Reading mutations in a minibinder against a molybdopterin-binding oxidoreductase

The starting design is a 64-residue minibinder whose four helices lie against a largely aromatic surface of its target, an oxidoreductase molybdopterin-binding domain-containing protein from Pseudomonadota.

Starting design: DLDKMMKELEKMFKGSSKNFKKELKKLFEDSDDDDDDEEKFKKFLKIIEKYDQKPDISYFNYYN

Target: MVKNNLLSPGQFAIDHFPRFGLTQYADKYSTQSSPLDILISGDVEDKIRLAEKDLDPLTRIEQTSDFHCVTTWTRQNLLWSGYRFKDFYQKIILPNVRPSNKANYVIFRSQDGFRSILPLSDLLADEVLLADRLDGEPLSAKHGAPLRLVTPAHYGYKSTKHLTTIEFWPDESKFHPPMYRFMSHPRARVEFEERGLWFPGWFLRYLYRPQIKSTIKLFEETMK

Here is the predicted structure of the unmutated complex.
Amino acid sequence: MVKNNLLSPGQFAIDHFPRFGLTQYADKYSTQSSPLDILISGDVEDKIRLAEKDLDPLTRIEQTSDFHCVTTWTRQNLLWSGYRFKDFYQKIILPNVRPSNKANYVIFRSQDGFRSILPLSDLLADEVLLADRLDGEPLSAKHGAPLRLVTPAHYGYKSTKHLTTIEFWPDESKFHPPMYRFMSHPRARVEFEERGLWFPGWFLRYLYRPQIKSTIKLFEETMK
Amino acid sequence: DLDKMMKELEKMFKGSSKNFKKELKKLFEDSDDDDDDEEKFKKFLKIIEKYDQKPDISYFNYYN
């Protein structure tokens, strides 16, 4: 029996890791394998494209951490493998892309049109990964192949899957949320229950929780 | 941003009475330090039951 002893406010534990998200993205599932190809852009001196080999200089990290869905389920103890975002930033971005010293925000874009934004300062935490493996296997299409963001201190809608673009900007003006405005908090920290804007976390958790089962069913039905 | 929150509540509870909206607004104003989130949720449920209200949250499913 899973207890709330180690769970964040308003979360309950589940024992599986479902495909999940906003319903307009359910039918955007693809099993087609594409090589890693990530455009780095924004308020930068040099735009670059990265292939898988360009990450070889970075140290590979294995990390056990929890995934916290904003709709109130948590999958505990996922084993991720990939590269620390801060090492990626320090060893690849700073020398080769040279973002403006005022570029304090990062936009992550997915192959499926989803996107997220976080302050660069949040992304430099030790537990933030660019991950290409889960539970000892390469990422599946279900969970973000070929590479995804993993931000355990933030709700899962920040952990953009199927990365195709990473942009550095001085503010949020270039970011257009993929969901209704109140559903997207600038930081979305789990510790502070920052589920969205305008409403308290306790209200949003009870609005969202009844939708979990139907959302899981929809996302399972659209995987082929 | 109480004003933005109340505009969204209008959409969720379209057609609800003025008294329901007034009680809900009072609940969301942060003037009561004694209540934790569980107590606020219990009060919310009592208001929902009193006015026989259900939120319309279908627009969450396809908004972008």
């Amino acid at each position: 029996m899973v207890k709330n002893n180690l769970l964040s406010p308003g979360q309950f534990a589940i024992d599986h890791f479902p495909r999940f998200g906003l319903t307009q993205y359910a039918d955007k599932y693809s099993t087609q394998s594409s090589p890693l190809d990530i455009l780095i852009s924004g308020d930068v001196e040099d735009k670059i494209r990265l292939a898988e080999k360009d990450l070889d200089p970075l140290t590979r990290i294995e990390q056990t951490s929890d995934f916290h869905c904003v709709t109130t389920w948590t999958r505990q103890n996922l084993l991720w493998s990939g590269y620390r975002f801060k090492d990626f930033y320090q060893k690849i971005i700073l020398p080769n892309v040279r973002p403006s010293n005022k570029a304090n925000y990062v936009i992550f874009r997915s192959q499926d049109g989803f996107r997220s934004i976080l302050p660069l300062s949040d992304l430099l935490a030790d537990e933030v990964l660019l991950a290409d493996r889960l539970d000892g296997e390469p990422l599946s299409a279900k969970h973000g192949a070929p590479l995804r963001l993993v931000t355990p201190a933030h709700y899962g809608y920040k952990s953009t899957k199927h990365l195709t673009t990473i942009e550095f900007w001085p503010d949020e003006s270039k970011f257009h949320p993929p969901m209704y405005r109140f559903m997207s908090h600038p930081r979305a920290r789990v510790e502070f229950e920052e589920r969205g804007l305008w409403f308290p976390g306790w209200f949003l958790r009870y609005l969202y929780r009844p939708q979990i089962k139907s959302t899981i069913k929809l996302f399972e039905e659209t995987m082929k | 941003d109480l004003d933005k929150m109340m505009k969204e509540l209008e959409k969720m509870f379209k057609g609800s009475s003025k008294n329901f909206k007034k009680e809900l607004k009072k609940l969301f104003e942060d003037s009561d330090d004694d209540d934790d989130d569980e107590e606020k949720f219990k009060k919310f449920l009592k208001i929902i039951e009193k006015y026989d209200q259900k939120p319309d949250i279908s627009y969450f499913n396809y908004y972008n």

On binder helix 1, Met5, Glu8, Leu9 and Met12 together cover target Phe182, Trp198, Phe199, Phe203 and Leu207. Helices 2 and 3 gather around target Trp202, while helix 4 and its flanking loops reach target Thr23, Tyr180, Phe182 and Leu207. All structures and binding changes here are computed, and none is confirmed by measurement. Each candidate carries mutations in the binder and is compared with the reference, the best design so far.

Does the Asp37Ile + Phe60Tyr candidate bind more tightly than the starting design?

Prediction: No, less tightly. In the reference, binder Asp37 touches target Trp202 near the like-charged Glu193, and binder Phe60 rests on target Phe182 and Leu207. The candidate has no reliable pose. A hydroxyl among those nonpolar groups may cost more than removing the repulsion gains, but the two effects cannot be separated.

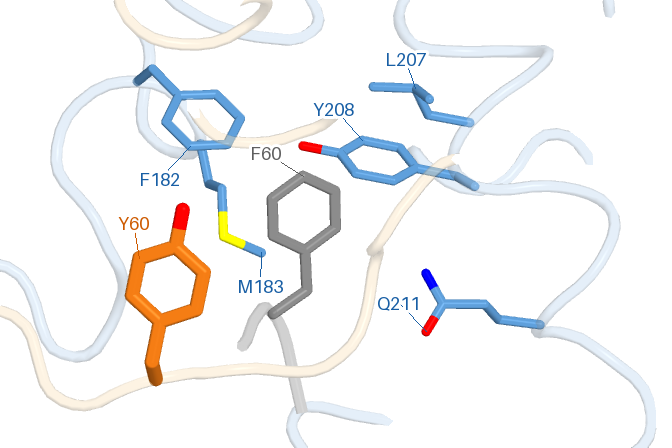
Phe60Tyr laid onto the earlier pose near target Phe182 and Leu207, with the old side chain gray, the new one orange and target residues blue. Throughout, dashed lines are the polar contacts of just the one model drawn; only those that persist from model to model count as bonds in the text.

Does Phe60Thr leave binding intact?

Prediction: No, it impairs binding. Threonine is much smaller than the ring that meets target Phe182 and Leu207. Lost packing is a plausible cost in this particular background, though the candidate cannot be placed well enough to tell.

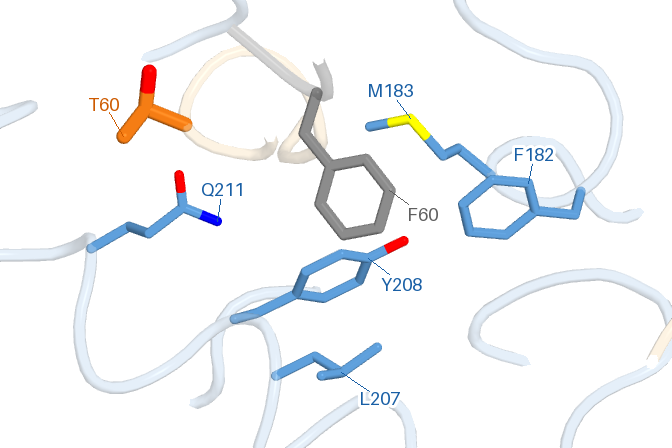
Phe60Thr laid onto the earlier pose, with target Phe182, Met183 and Leu207.

Does Phe44Ala give the target a stronger partner than the reference?

Prediction: No, a weaker one. Binder Phe44, on helix 3, lies against target Trp202 and Phe203. The new pose is uncertain, but a methyl group probably leaves too much of that hydrophobic space empty.

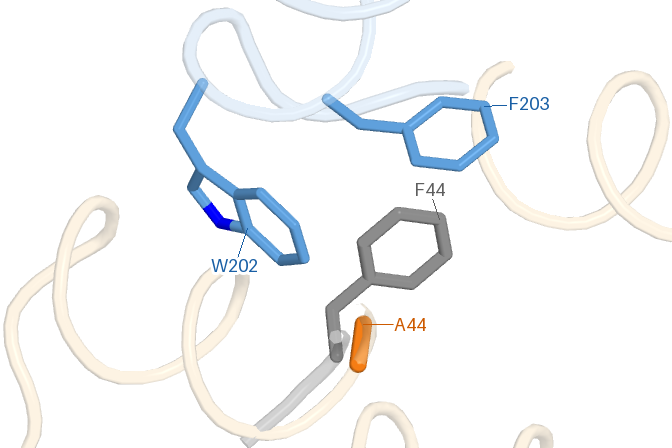
Phe44Ala laid onto the earlier pose, with target Trp202 and Phe203.

Is Leu9Gly + Asp37Glu + Phe41Tyr worse at binding than the reference?

Prediction: Yes, it is worse. Glycine removes a side chain that meets target Phe199 and Phe203 and may loosen helix 1. Glutamate keeps a negative charge near target Glu193, and tyrosine adds a hydroxyl to a ring beside target Trp202 and Tyr206. No dependable pose emerges, and no single mutation can be blamed.

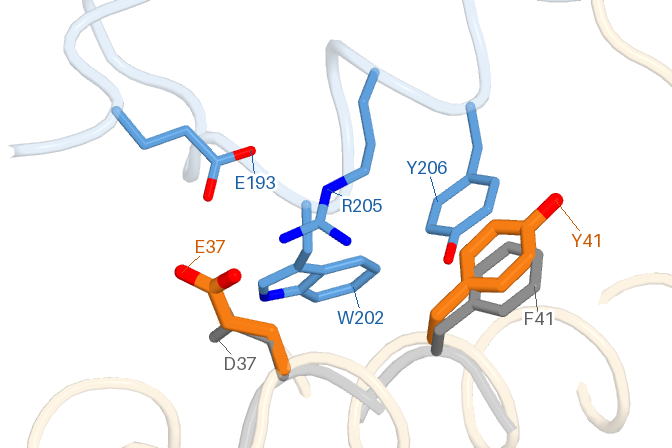
Phe41Tyr and Asp37Glu laid onto the earlier pose, with target Glu193, Trp202, Arg205 and Tyr206.

Is Lys40Phe a favorable change for binding?

Prediction: No, it is strongly unfavorable. Binder Lys40, on helix 3, leans on target Trp202. Lysine can lay its flexible chain along a ring while keeping its charge in water, which phenylalanine cannot imitate. That may matter here, although the candidate's contacts are unresolved.

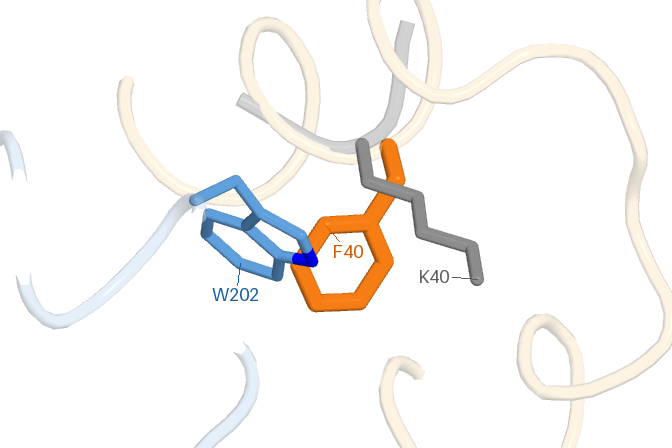
Lys40Phe laid onto the earlier pose beside target Trp202.

What consequence does Phe41Glu have for binding?

Prediction: Binding becomes stronger. Binder Phe41 touches target Trp202 and Tyr206, whereas glutamate keeps only Trp202. Binder Leu45 now meets Tyr206, and binder Tyr63 gains a backbone hydrogen bond to target Thr23. The ring seems dispensable, and an acid may suit the neighborhood of target Arg205. This candidate becomes the reference.

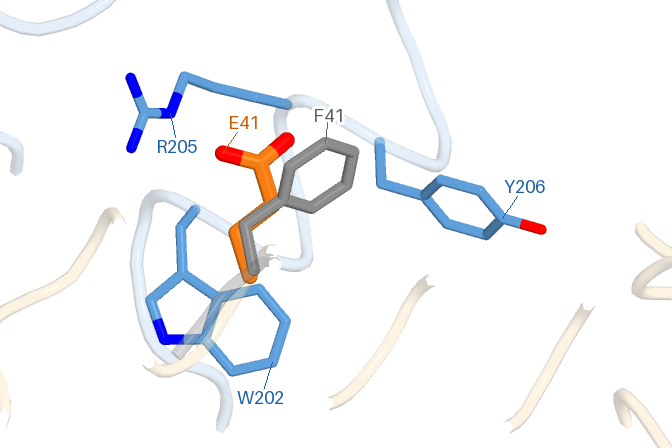
Phe41Glu with target Trp202, Arg205 and Tyr206.

Does Phe28His + Glu41Leu + Asn64Asp bind more tightly than the reference?

Prediction: No, far less tightly. Binder Phe28, on helix 2, sits against target Pro200, Trp202 and Phe203, a nonpolar spot that may suit histidine poorly. Leucine removes the acid beside Trp202, while binder Asn64 only grazes target Thr23 to begin with. With no trustworthy pose, the cause remains open.

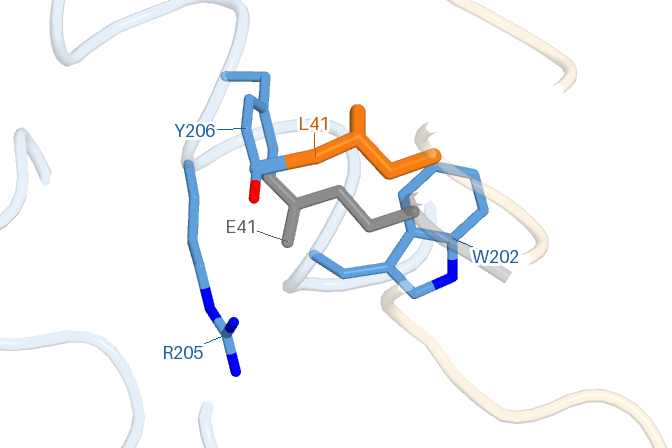
Glu41Leu with target Trp202, Arg205 and Tyr206.

Does Glu8Leu + Glu41Asp leave binding intact?

Prediction: No, it impairs binding severely. Binder Leu8 keeps glutamate's contacts with target Phe182, Trp198 and Phe199 and adds Tyr180. Binder Asp41 trades target Trp202 for a salt bridge to Arg205. Other packing is gained too, but binder Met5 leaves target Trp198, binder Tyr62 leaves target Leu22, and binder Tyr63 loses its hydrogen bond. These mixed changes do not explain so large a drop.

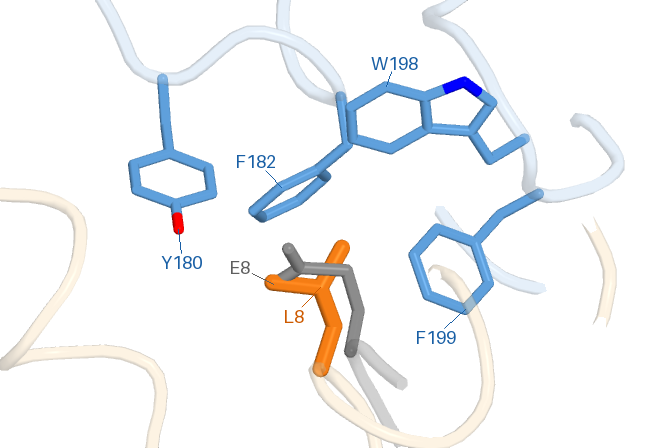
Glu8Leu with target Tyr180, Phe182, Trp198 and Phe199.

Does Phe44Leu + Pro55Asp + Phe60Val give the target a stronger partner?

Prediction: No, a much weaker one. Two interface rings shrink, and binder Pro55, a loop residue resting on target Tyr206 and Leu207, becomes an acid. A charge on that nonpolar surface and a looser loop could both hurt, but the pose is unsettled and the mutations act together.

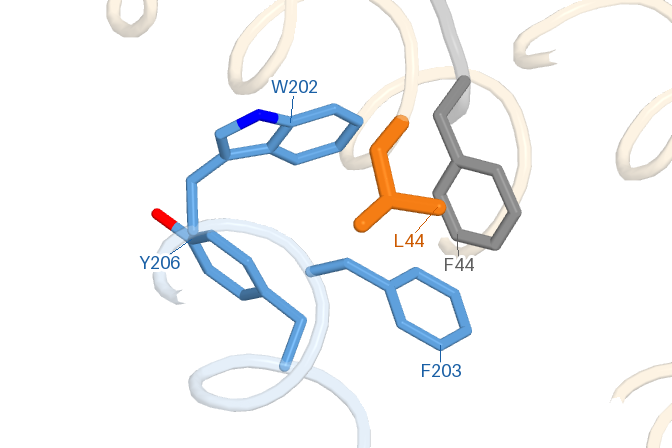
Phe44Leu with target Trp202, Phe203 and Tyr206.

Is Lys40Leu + Glu41Val + Asn64Thr worse at binding than the reference?

Prediction: Yes, far worse. Binder Leu40 and Val41 still touch target Trp202, and Val41 adds Tyr206, while binder Thr64 has no stable partner. Binder Tyr63 gains target Met179 but loses its hydrogen bond, and binder Pro55 and Tyr62 lose target Tyr206 and Leu22 respectively. Helix 3 may be better served by charged residues here than by added hydrophobic ones.

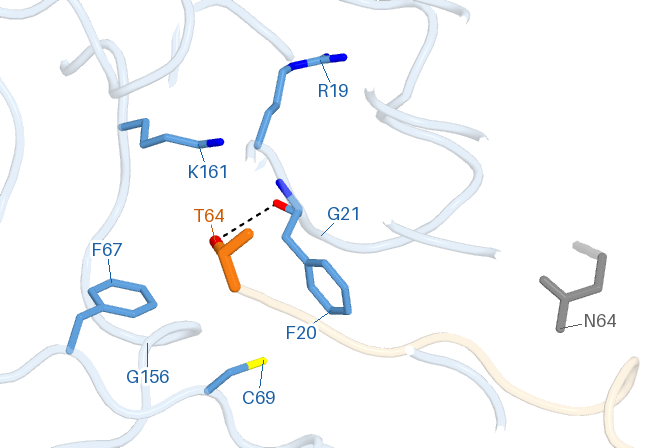
Asn64Thr, with the old binder laid onto the new pose, and target Arg19, Phe20, Gly21 and Lys161.

Is Phe44Leu + Phe60Thr a favorable change for binding?

Prediction: Yes, favorable. Binder Leu44 retains target Trp202, Phe203 and Tyr206. Binder Thr60 keeps target Tyr180, Phe182 and Met183 but gives up Leu207, which binder Ile57 takes up while leaving Gln211. Binder Lys11 gains a hydrogen bond to Tyr180 as binder Tyr63 loses its own to target Thr23, and Trp202 gains binder Leu27 while losing Glu41.

Phe60Thr alone is predicted to harm the starting design, so its effect probably depends on Leu44, Glu41 or both. Both new mutations join the reference.

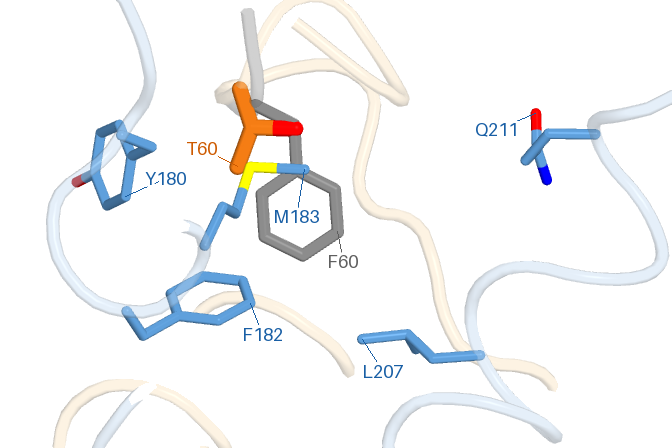
Phe60Thr with target Tyr180, Phe182, Met183 and Leu207.

What does Asp37Trp + Tyr63Arg do to binding?

Prediction: Binding becomes much weaker. Binder Trp37 sheds the repulsion with target Glu193 and meets Trp202 and Arg205. However, binder Tyr63 lies against target Leu22, Thr71, Met183 and Tyr208, whereas arginine merely brushes the surface. Binder Tyr59 gains a backbone hydrogen bond to target Tyr180, but binder Lys11 loses its bond there, and a salt bridge from binder Glu41 to Arg205 disappears. The losses plausibly outweigh the gains.

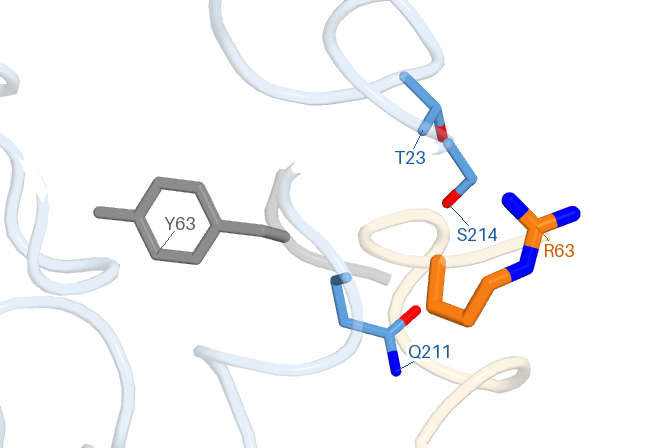
Tyr63Arg, with the old binder laid onto the new pose, and target Thr23, Gln211 and Ser214.

Does Ile57Asn + Asn61Glu + Asn64Asp bind more tightly than the reference?

Prediction: No, far less tightly. Binder Asn57 loses isoleucine's hold on target Leu207, binder Glu61 loses the backbone hydrogen bond to target Thr23, and binder Asp64 only skims target Pro177 and Pro178. The binder shifts, giving up contacts with target Tyr180 and Tyr206, which suggests that positions 57 and 61 may help seat this end.

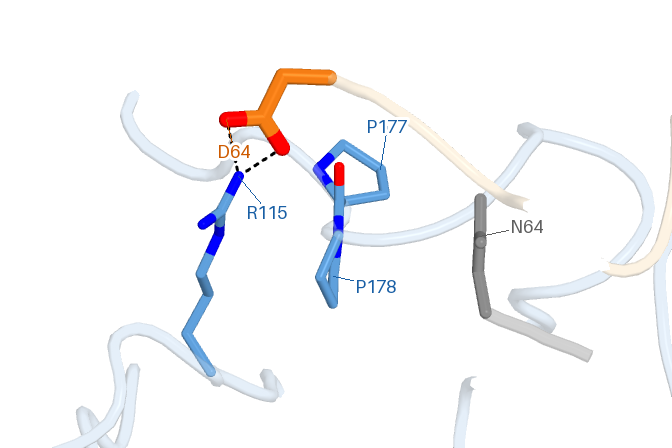
Asn64Asp, with the old binder laid onto the new pose, and target Arg115, Pro177 and Pro178.

Does Phe28Leu + Asp35Leu + Asn64Asp leave binding intact?

Prediction: Yes, and it improves it. Binder Leu28 keeps target Pro200, Trp202 and Phe203 and adds Phe199. Binder loop position 35 has no lasting contact before or after, and position 64 loses its faint touch on target Thr23. A better fit at 28 is plausible, though it is not tested alone. All three mutations are carried forward.

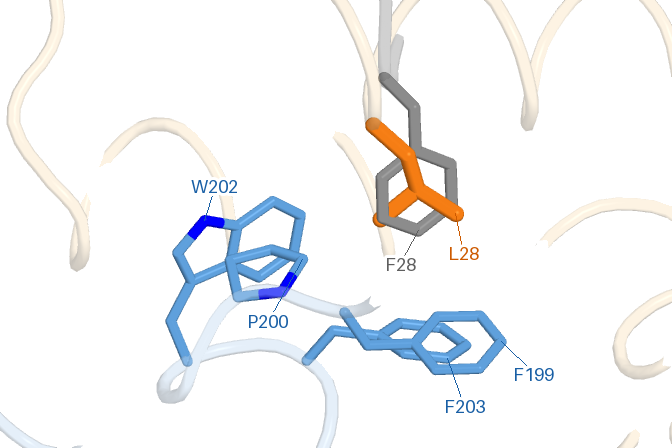
Phe28Leu with target Phe199, Pro200, Trp202 and Phe203.

Does Asp1Val + Leu44Met give the target a stronger partner?

Prediction: No, a much weaker one. Binder Asp1 touches target Trp198, and binder Leu44 fits among target Trp202, Phe203 and Tyr206. Losing an acid ahead of helix 1, or swapping a branched side chain for a more flexible one, could hurt, but there is no reliable pose to judge from.

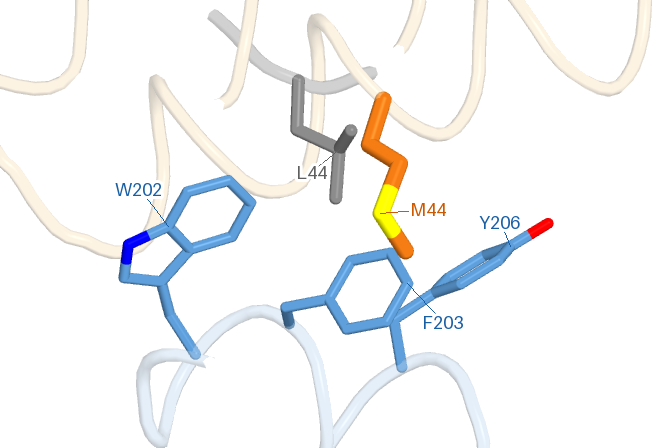
Leu44Met with target Trp202, Phe203 and Tyr206.

Is Leu28Trp worse at binding than the reference?

Prediction: Yes, far worse. Tryptophan still meets target Phe199, Pro200 and Phe203 but loses Trp202, and binder Glu41 loses its salt bridge to target Arg205. The double ring is probably too bulky for the site.

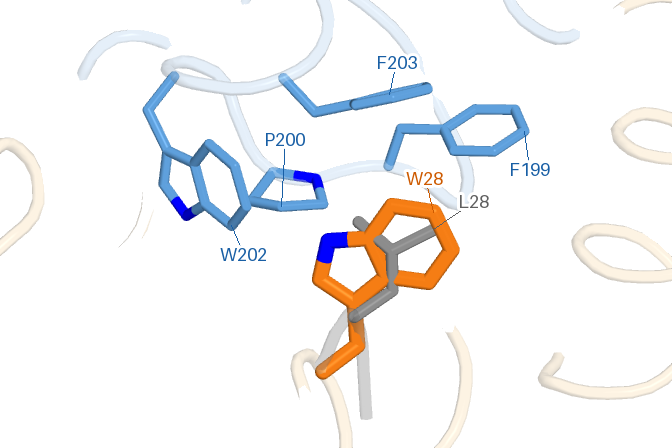
Leu28Trp with target Phe199, Pro200, Trp202 and Phe203.

The best design overall carries Phe28Leu + Asp35Leu + Phe41Glu + Phe44Leu + Phe60Thr + Asn64Asp. It is predicted to bind far better than the start, with a confidently modelled interface.

Final design: DLDKMMKELEKMFKGSSKNFKKELKKLLEDSDDDLDDEEKEKKLLKIIEKYDQKPDISYTNYYD

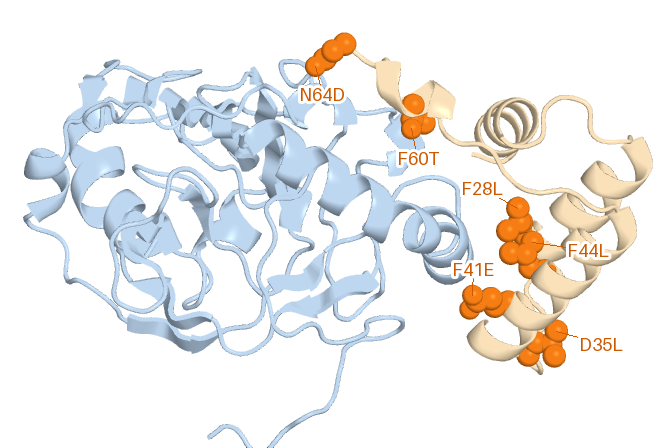
The final complex, with the target pale blue, the binder pale orange and side chains that differ from the start as orange spheres.

The predictions favor a binder that covers target Phe199, Trp202, Phe203, Tyr206 and Leu207 with medium-sized nonpolar side chains: binder Met5, Leu9, Met12, Leu27, Leu28, Leu44, Leu45, Pro55 and Ile57. Beside this patch they favor charge, with binder Lys40 along target Trp202 and binder Glu41 paired with target Arg205. Binder Tyr59, Thr60 and Tyr63 gather at target Tyr180, with threonine favored only in the company of Glu41 and Leu44, and binder Asn61 hydrogen-bonds to target Thr23.

Single mutations argue against tryptophan at binder position 28, phenylalanine at 40 and alanine at 44. Combined mutations warn, less certainly, against polar replacements at 28, 55 or 57, hydrophobic ones at 41 and arginine at 63. Although the target surface is aromatic, the predictions favor fit over added bulk.